# Nanobody mutations at the surface of ribosomal protein bL21

The target is large ribosomal subunit protein bL21 from Pseudomonadota: MFAVIETGGKQYRVHQDGVYKVEKLAGNIGDKVSFDQVLMLGGAENVTTVGAPFIKDASVEVEIVEQMKDKKVIVFKKQRRQHYRRKKGHRQQVTLVKVTNIHNK

The starting nanobody, numbered sequentially along its chain: EVQLVESGGGVVQPGGSLRLSCAASGFAVGDNPMYWYRQAAGIERELIASIFLLGTTDYADSVKGRFTISRDNSENTMYLQMNSLRAEDTGLYYCVKPTVIEPPWLEDNEVWGQGTLVTVSS

Predicted starting complex, target first:
């Protein structure tokens, strides 16, 4: 069973026990977070439900497993008019989550 | 090419210990979450141990306190130390690299080893 969720302006196709880097979420390791913006559910057996835009009463529960900074992409080679500004150590703050439940109500 | 090869399975008495190894190629063990699953005959597979990017670990209640997941990044190998083994621990043990996806990709590229058999019997 999989779900497609939307959070932080991005879409994720998730499976039970899958691990995903998402936009930073407030919380501690072990905290449970529920995503209720579910665009799609797919069963292992060809059952597919598509939201319009979201599936009512569907949710994905995740557990926060780590809080980290991801690898950075330095864009100092841009062709913009402005002078390059070097920012030391800029990395995107991300939360690593594990999918614990996909709820299909 | 990404590959996982488990080893260390065998026959052991109840109360005994085994250490499973998972040799990885094509990716770095330390840069990925890594899982151990097990599957007994006629039962769906069970996620039993996880290790995450910063070394955080998690365990199924059925093995907590008896099993320890670890890794050695210099050897690119993950381990499962199994102590106080019970008959219900008998099964095929798989190491797994779950997909870590940054959006917008929707494709799932989970990788499984071929499994190593653990038999706990007197």
């Amino acid at each position: 069973m999989f779900a497609v969720i939307e959070t932080g302006g991005k879409q994720y196709r998730v499976h039970q026990d899958g691990v995903y880097k998402v936009e930073k979420l407030a919380g501690n390791i072990g905290d449970k977070v529920s995503f209720d913006q579910v665009l799609m559910l797919g069963g292992a057996e060809n059952v597919t439900t598509v939201g319009a835009p979201f599936i009512k009463d569907a949710s994905v529960e995740v557990e926060i497993v780590e809080q980290m900074k991801d690898k950075k992409v330095i864009v100092f080679k841009k062709q913009r008019r402005q002078h390059y500004r070097r920012k030391k150590g800029h990395r995107q703050q991300v939360t690593l989550v594990k999918v614990t439940n996909i709820h299909n109500k | 090419e990404v590959q996982l090869v488990e080893s260390g399975g065998g026959v052991v008495q109840p109360g005994g210990s085994l250490r499973l190894s998972c040799a990885a190629s094509g990716f770095a063990v330390g840069d990925n979450p890594m899982y151990w699953y097990r599957q007994a005959a006629g039962i769906e597979r069970e996620l039993i141990a996880s290790i995450f990017l910063l070394g955080t670990t998690d365990y199924a209640d059925s093995v907590k306190g008896r099993f320890t997941i670890s890794r050695d990044n210099s050897e690119n190998t993950m381990y499962l130390q199994m102590n106080s083994l019970r008959a219900e621990d008998t099964g095929l043990y798989y190491c797994v690299k779950p997909t870590v996806i940054e959006p917008p990709w929707l494709e799932d590229n989970e990788v499984w080893g071929q499994g190593t058999l653990v038999t706990v019997s007197s």

Every structure and effect here is computed rather than measured, and each outcome comes from comparing predicted interfaces.

## CDR1 and neighbouring CDR2

Does P33V make the nanobody bind the target better? Yes, predicted binding goes up a great deal. In CDR1, the proline rests against the target's V19, and so does the valine, so the contacts alone do not explain the gain. A branched side chain may fit this hydrophobic spot better, or the backbone may relax without the proline ring. This mutant becomes the parent, the design on which further mutations are made and judged.

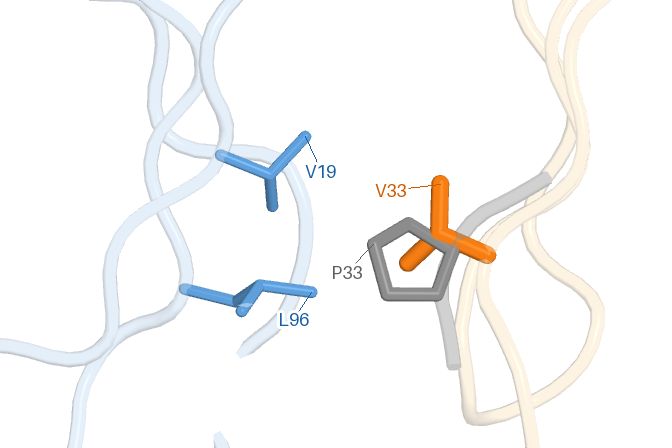
P33V beside target V19 and L96, with the old side chain gray, the new one orange and target residues blue. Only one of the repeated predictions is pictured each time, with dashes for its possible hydrogen bonds; the text counts only contacts that most of the models share.

What are Y35R and L54N together likely to do to binding? Likely diminish it severely. In the parent, Y35 of CDR1 lies against the target's D17 and hydrogen-bonds to its backbone, while L54 of CDR2 touches target E66 and M68 and bonds to E66 through its own backbone. The mutant cannot be placed reliably on the target. Arginine near an aspartate sounds attractive, but losing the aromatic ring or the leucine's nonpolar surface may outweigh that. Neither mutation is kept.

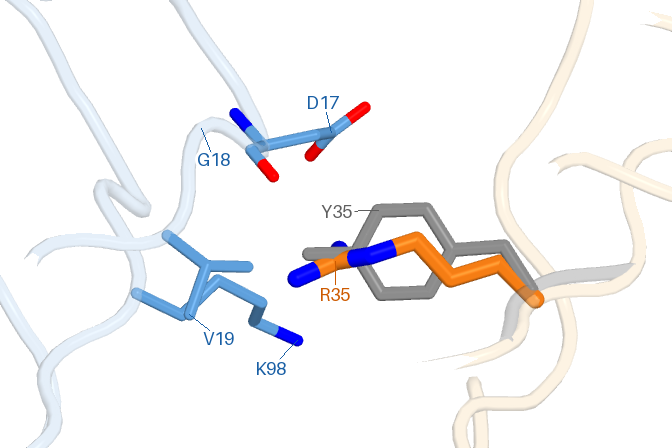
Y35R overlaid on the parent's pose, near target D17, G18, V19 and K98.

## The middle of CDR3

Is binding diminished in the P104I mutant? Yes, the prediction is much weaker, and the parent stays. Neither proline nor isoleucine keeps a steady hold on the target here, so the contacts offer no explanation. The mutation may instead alter the shape of the loop.

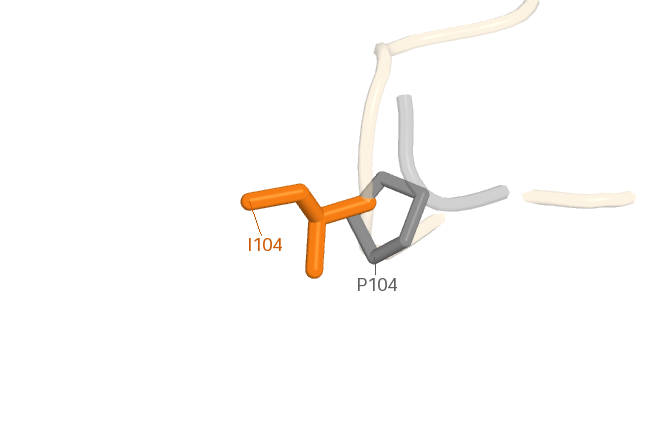
P104I, with no target residue near enough to be drawn.

Does combining P103S with P104I make the nanobody bind better? Yes, modelled binding goes up. The binder's P103 leans on target K10 and Y12. Serine gives up those contacts, but position 104, previously unengaged, now sets its isoleucine against target Q11. Since P104I alone does badly in the same parent, its effect depends on its neighbour, perhaps because replacing both prolines lets the loop take a new path. Both mutations enter the parent.

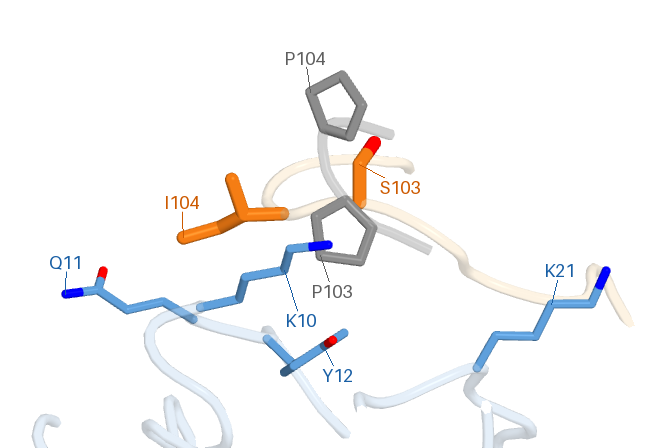
P103S and P104I with target K10, Q11, Y12 and K21.

## Around the target's D17 and E66

What is Y35P likely to do to binding? Likely reduce it sharply. The binder's tyrosine both covers target D17 and hydrogen-bonds to its backbone, and with proline no dependable complex emerges. Proline has neither the reach nor the hydroxyl for that job, and it may also distort the nanobody's own strand. Y35 stays.

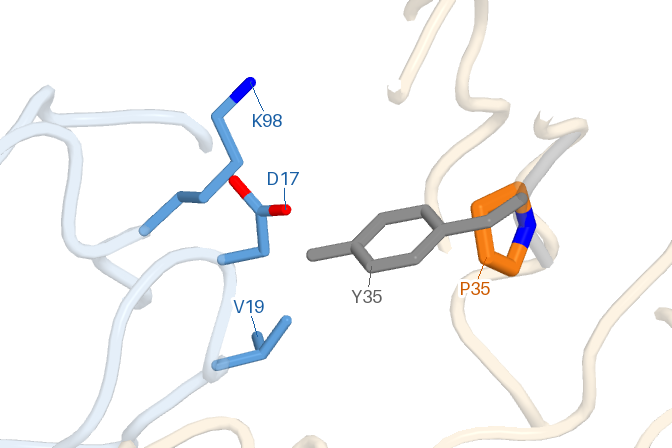
Y35P superimposed on the parent's pose, with target D17, V19 and K98.

Is binding weakened in the mutant carrying L53N and T56R? Yes, it is predicted to be far weaker. The parent's L53 nestles against target M68 and L96, T56 hydrogen-bonds to target E66, and both offer their backbones to that glutamate. The mutant's position on the target is uncertain. A polar amide may suit the hydrophobic patch poorly, or a long arginine may disturb the turn around E66. The effects cannot be separated, and both mutations are dropped.

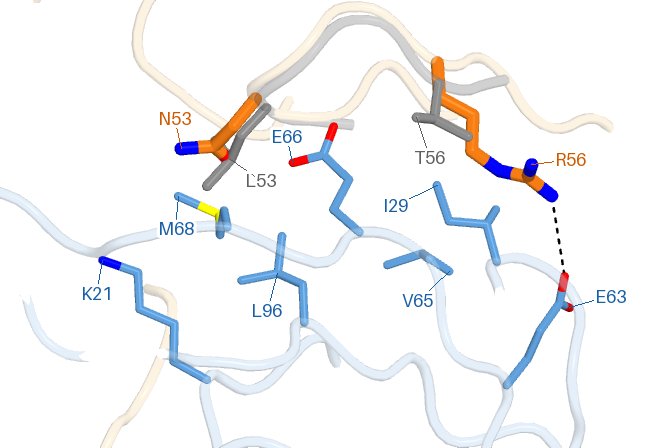
L53N and T56R with target residues including V65, E66, M68 and L96.

Do F52I and L54I improve binding? No, the computed binding is much worse, and the parent is unchanged. Its F52 spreads across target V65, E66 and L96, while its L54 meets E66 and M68. With the isoleucines, the prediction settles on no convincing arrangement. Both positions remain hydrophobic, which suggests that shape matters: isoleucine branches close to the backbone and cannot copy a flat ring. Either mutation could be responsible.

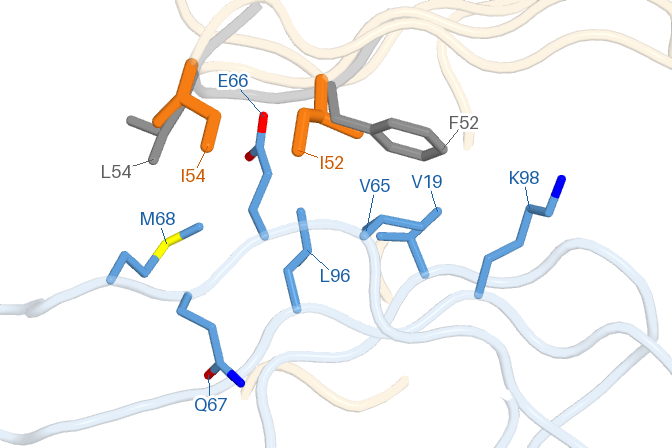
F52I and L54I laid onto the parent's pose, near target V65, E66, M68 and L96.

What should we expect from T56N with D58E? Probably weaker binding. The binder's N56 keeps the backbone bond to target E66 and adds a hydrogen bond to the backbone of target V65, but loses threonine's side-chain bond to E66. E58, like the aspartate before it, forms a salt bridge with target K98 while sitting near the negative E63. The lost hydroxyl or the longer acid could account for the decline, and neither mutation is retained.

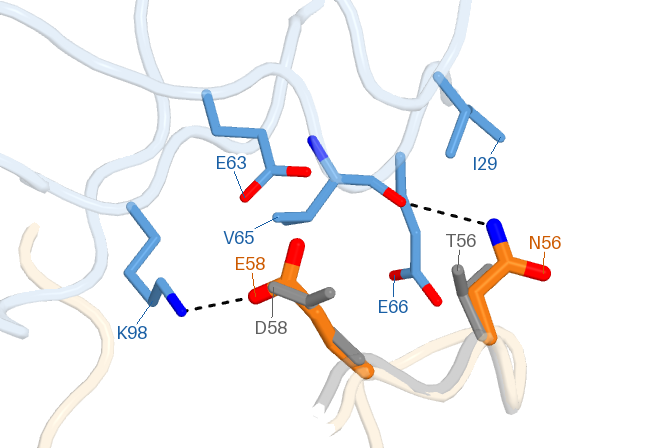
T56N and D58E among target I29, E63, V65, E66 and K98.

Is binding diminished when V33M accompanies D58R? Yes, drastically so in the prediction, and both are set aside. The parent's V33 touches target V19, and its D58 lies by target E63 and K98. The mutant has no trustworthy placement to compare with these. Arginine might favor E63 but would trade the salt bridge for repulsion from K98, while methionine may be too long for the space beside V19.

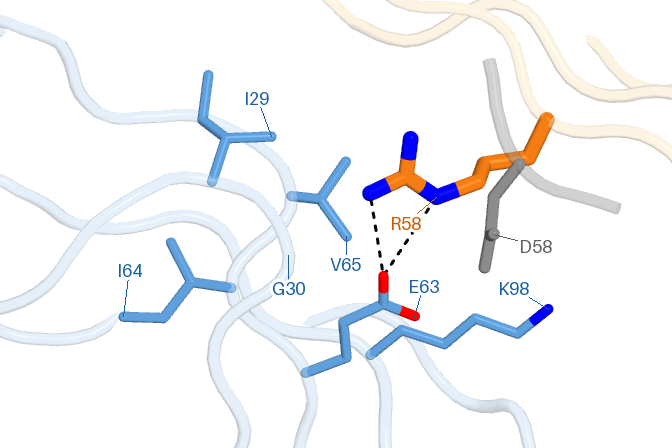
D58R with nearby target residues, including E63, V65 and K98.

## CDR3 along the target's strand

Does I101P strengthen binding? No, predicted binding falls. The binder's I101 pairs backbone to backbone with target V19 and K21 and rests against Y20. Proline preserves the K21 bond and the Y20 contact but, having no backbone NH, loses the bond to V19. Binder V100 and I104 gain contacts, while Y35 and Y37 loosen their hold on target D17 and D108 loses its hydrogen bond to target H15. The broken pairing plausibly shifts the wider interface. I101 stays.

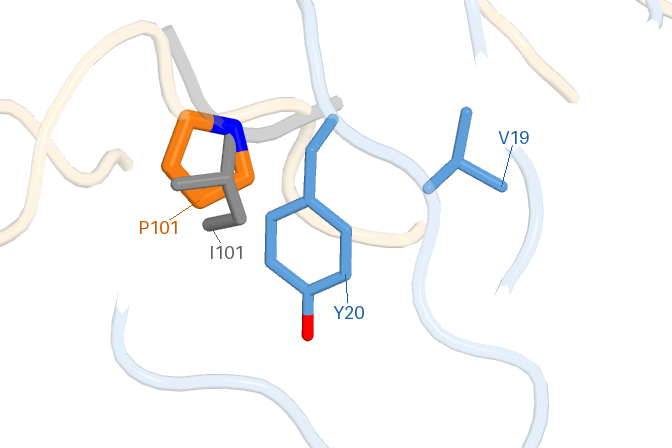
I101P next to target V19 and Y20.

## CDR2 and its flank

What is L54F likely to do to binding? Likely lessen it, so the parent keeps its leucine. Both residues contact target E66 and M68, and both bond to E66 through the backbone. Nothing in those contacts explains the loss, though a rigid ring may fit less comfortably than the smaller leucine.

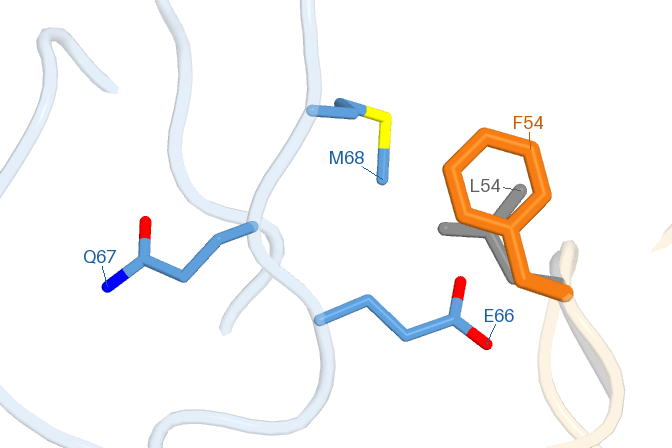
L54F beside target E66, Q67 and M68.

Is binding diminished in the mutant with D58N and L106D? No, it is predicted to be enhanced. The binder's N58 gives up the salt bridge with target K98, but hydrogen-bonds to target E63, where aspartate faced a like charge. A neutral amide may suit a site flanked by opposite charges. Position 106 in CDR3 has no lasting target contact before or after, yet an indirect contribution cannot be excluded. The parent takes on both mutations.

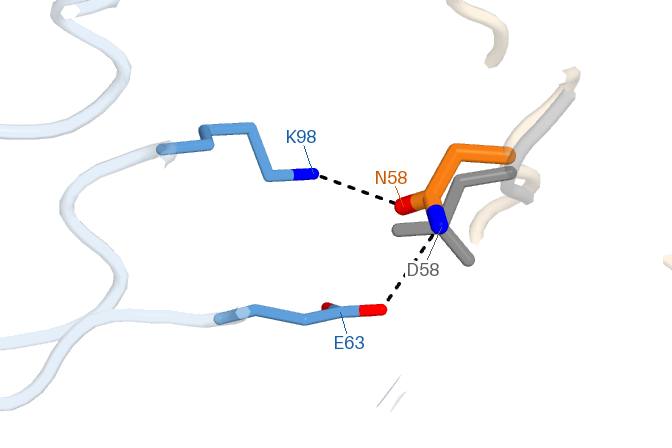
D58N with target E63 and K98.

Do L53W and L54Y make the nanobody bind better? No, modelled binding drops steeply. The parent's leucines together cover target M68 and L96 while their backbones bond to E66, and the aromatic mutant finds no well-defined position. The larger rings may crowd this turn, in keeping with L54F, although the share of each mutation is unknown. Both leucines remain.

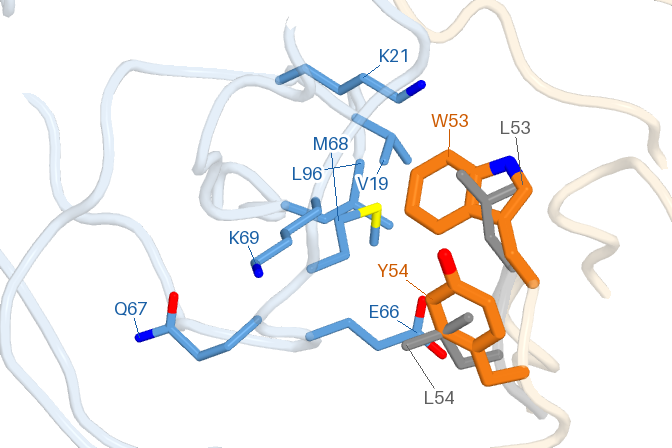
L53W and L54Y overlaid on the parent's pose, near target K21, E66, M68 and L96.

What is the likely effect of L53T? Binding is expected to weaken. Threonine retains the backbone bond to target E66 and even adds a side-chain bond to it, but the leucine's contacts with target M68 and L96 disappear. Covering that hydrophobic patch appears to be worth more than an extra polar bond, and the mutation is not kept.

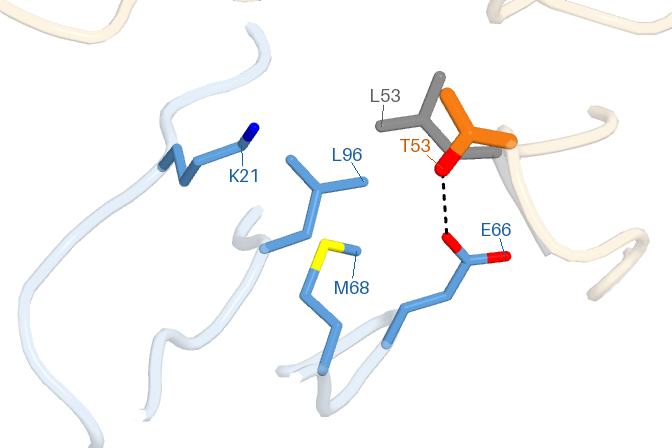
L53T among target K21, E66, M68 and L96.

## The CDR2 turn and the surface around the target's V19

Does binding suffer with G55L and I101R? Yes, the computed binding declines. The binder's L55 keeps glycine's backbone bond to target E66. R101 preserves the pairing with target V19 and K21 and the contact with Y20, and binder V100 now touches V19. The arginine also hydrogen-bonds to the backbone of target R13, but brings its positive charge close to that residue's own. This repulsion, or strain from replacing glycine in a turn, may be the cost. The parent stays.

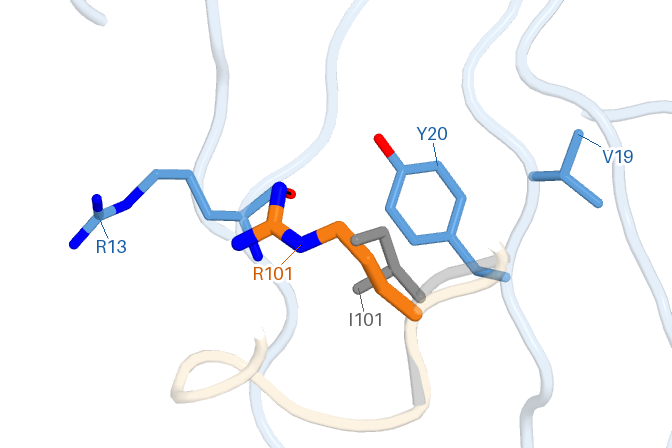
I101R with target R13, V19 and Y20.

Does P98V improve binding? No, predicted binding stays about the same. Near the base of CDR3, the proline only grazes target V19, whereas valine makes fuller contact. More contact evidently need not bring a net benefit, and the parent keeps P98.

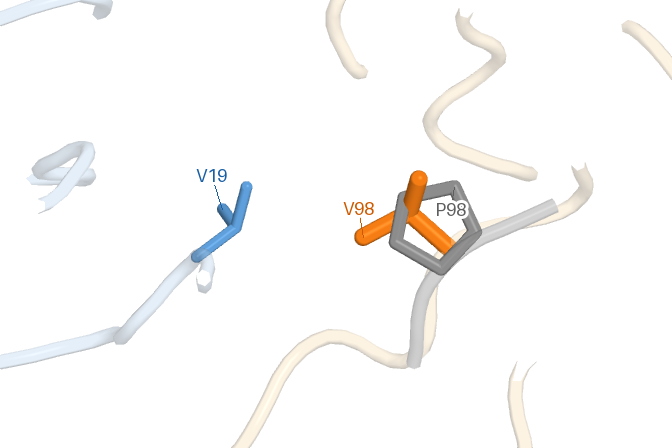
P98V beside target V19.

What is Y35L likely to do to binding? Likely diminish it greatly. Tyrosine lies against target D17 and bonds to its backbone, while leucine makes no consistent contact with the target. The binder's Y37 also loses its hydrogen bond to D17, and a new contact between binder V100 and target V19 does not compensate. Together with the arginine and proline mutants, this suggests that the site needs tyrosine's combination of ring and hydroxyl. Y35 is retained.

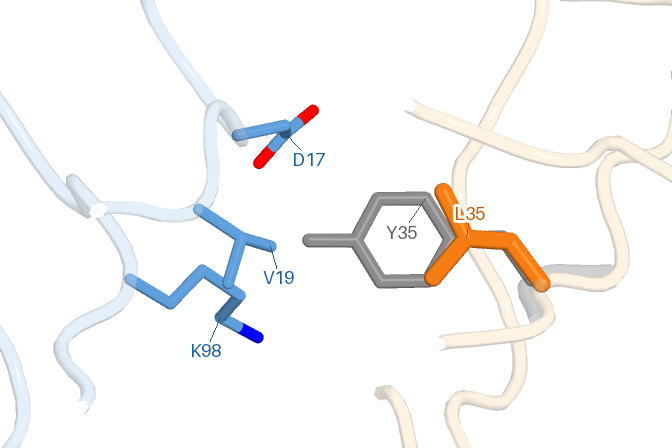
Y35L near target D17, V19 and K98.

Is binding diminished in the mutant combining I101V and D108Q? No, it is predicted to be roughly unchanged. The binder's V101 maintains the backbone pairing with target V19 and K21 and still touches Y20. D108 rests against target H15 and hydrogen-bonds to it. Glutamine keeps such a bond, leans on Y20 instead, and adds hydrogen bonds to target Y20 and the R13 backbone. These may merely replace bonds to water, or the mutations may offset each other. Neither is adopted.

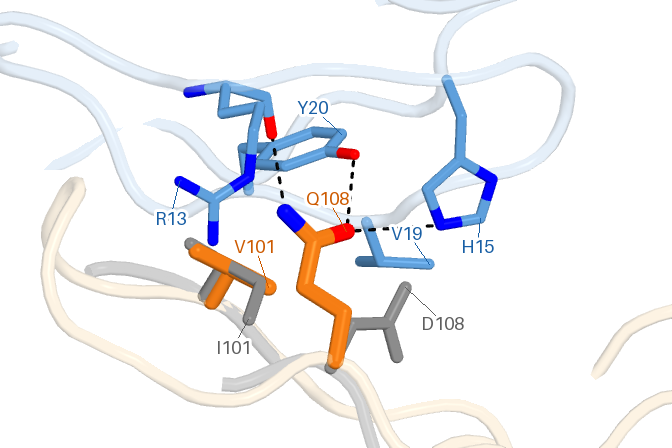
I101V and D108Q with target R13, H15, V19 and Y20.

## The whole interface

The best design of the series carries P33V, D58N, P103S, P104I and L106D. Its interface is modelled with confidence, and it is predicted to bind far better than the starting nanobody.

Its sequence is: EVQLVESGGGVVQPGGSLRLSCAASGFAVGDNVMYWYRQAAGIERELIASIFLLGTTNYADSVKGRFTISRDNSENTMYLQMNSLRAEDTGLYYCVKPTVIESIWDEDNEVWGQGTLVTVSS

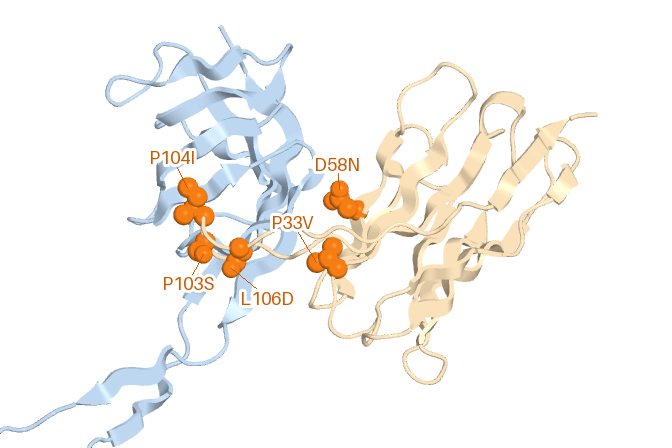
The final complex, with the target pale blue, the binder pale orange and the side chains that differ from the start as orange spheres.

So what does bL21 want from a binder? Around target E66, the predictions favor a CDR2 turn that offers backbone hydrogen bonds from positions 53 to 56, supported by the T56 hydroxyl. Binder F52, L53 and L54 cover the adjoining hydrophobic surface of V65, M68 and L96. Target V19 is best met by a compact valine at 33, and target D17 by tyrosine at 35, with framework Y37 and L47 alongside.

In CDR3, the favored design pairs its backbone with target V19 and K21 through position 101, where isoleucine or valine can meet Y20. Binder E102 forms a salt bridge with target K21, and D108 bonds to target H15. The predictions also favor S103 together with I104, which reaches target Q11, and a neutral N58 facing target E63, though that is tested only alongside L106D.

They argue against replacing Y35, putting proline at 101, introducing I104 while P103 remains, or exchanging the CDR2 leucines for polar or bulky aromatic residues. Extra hydrogen bonds bring no predicted gain here when they cost hydrophobic contact.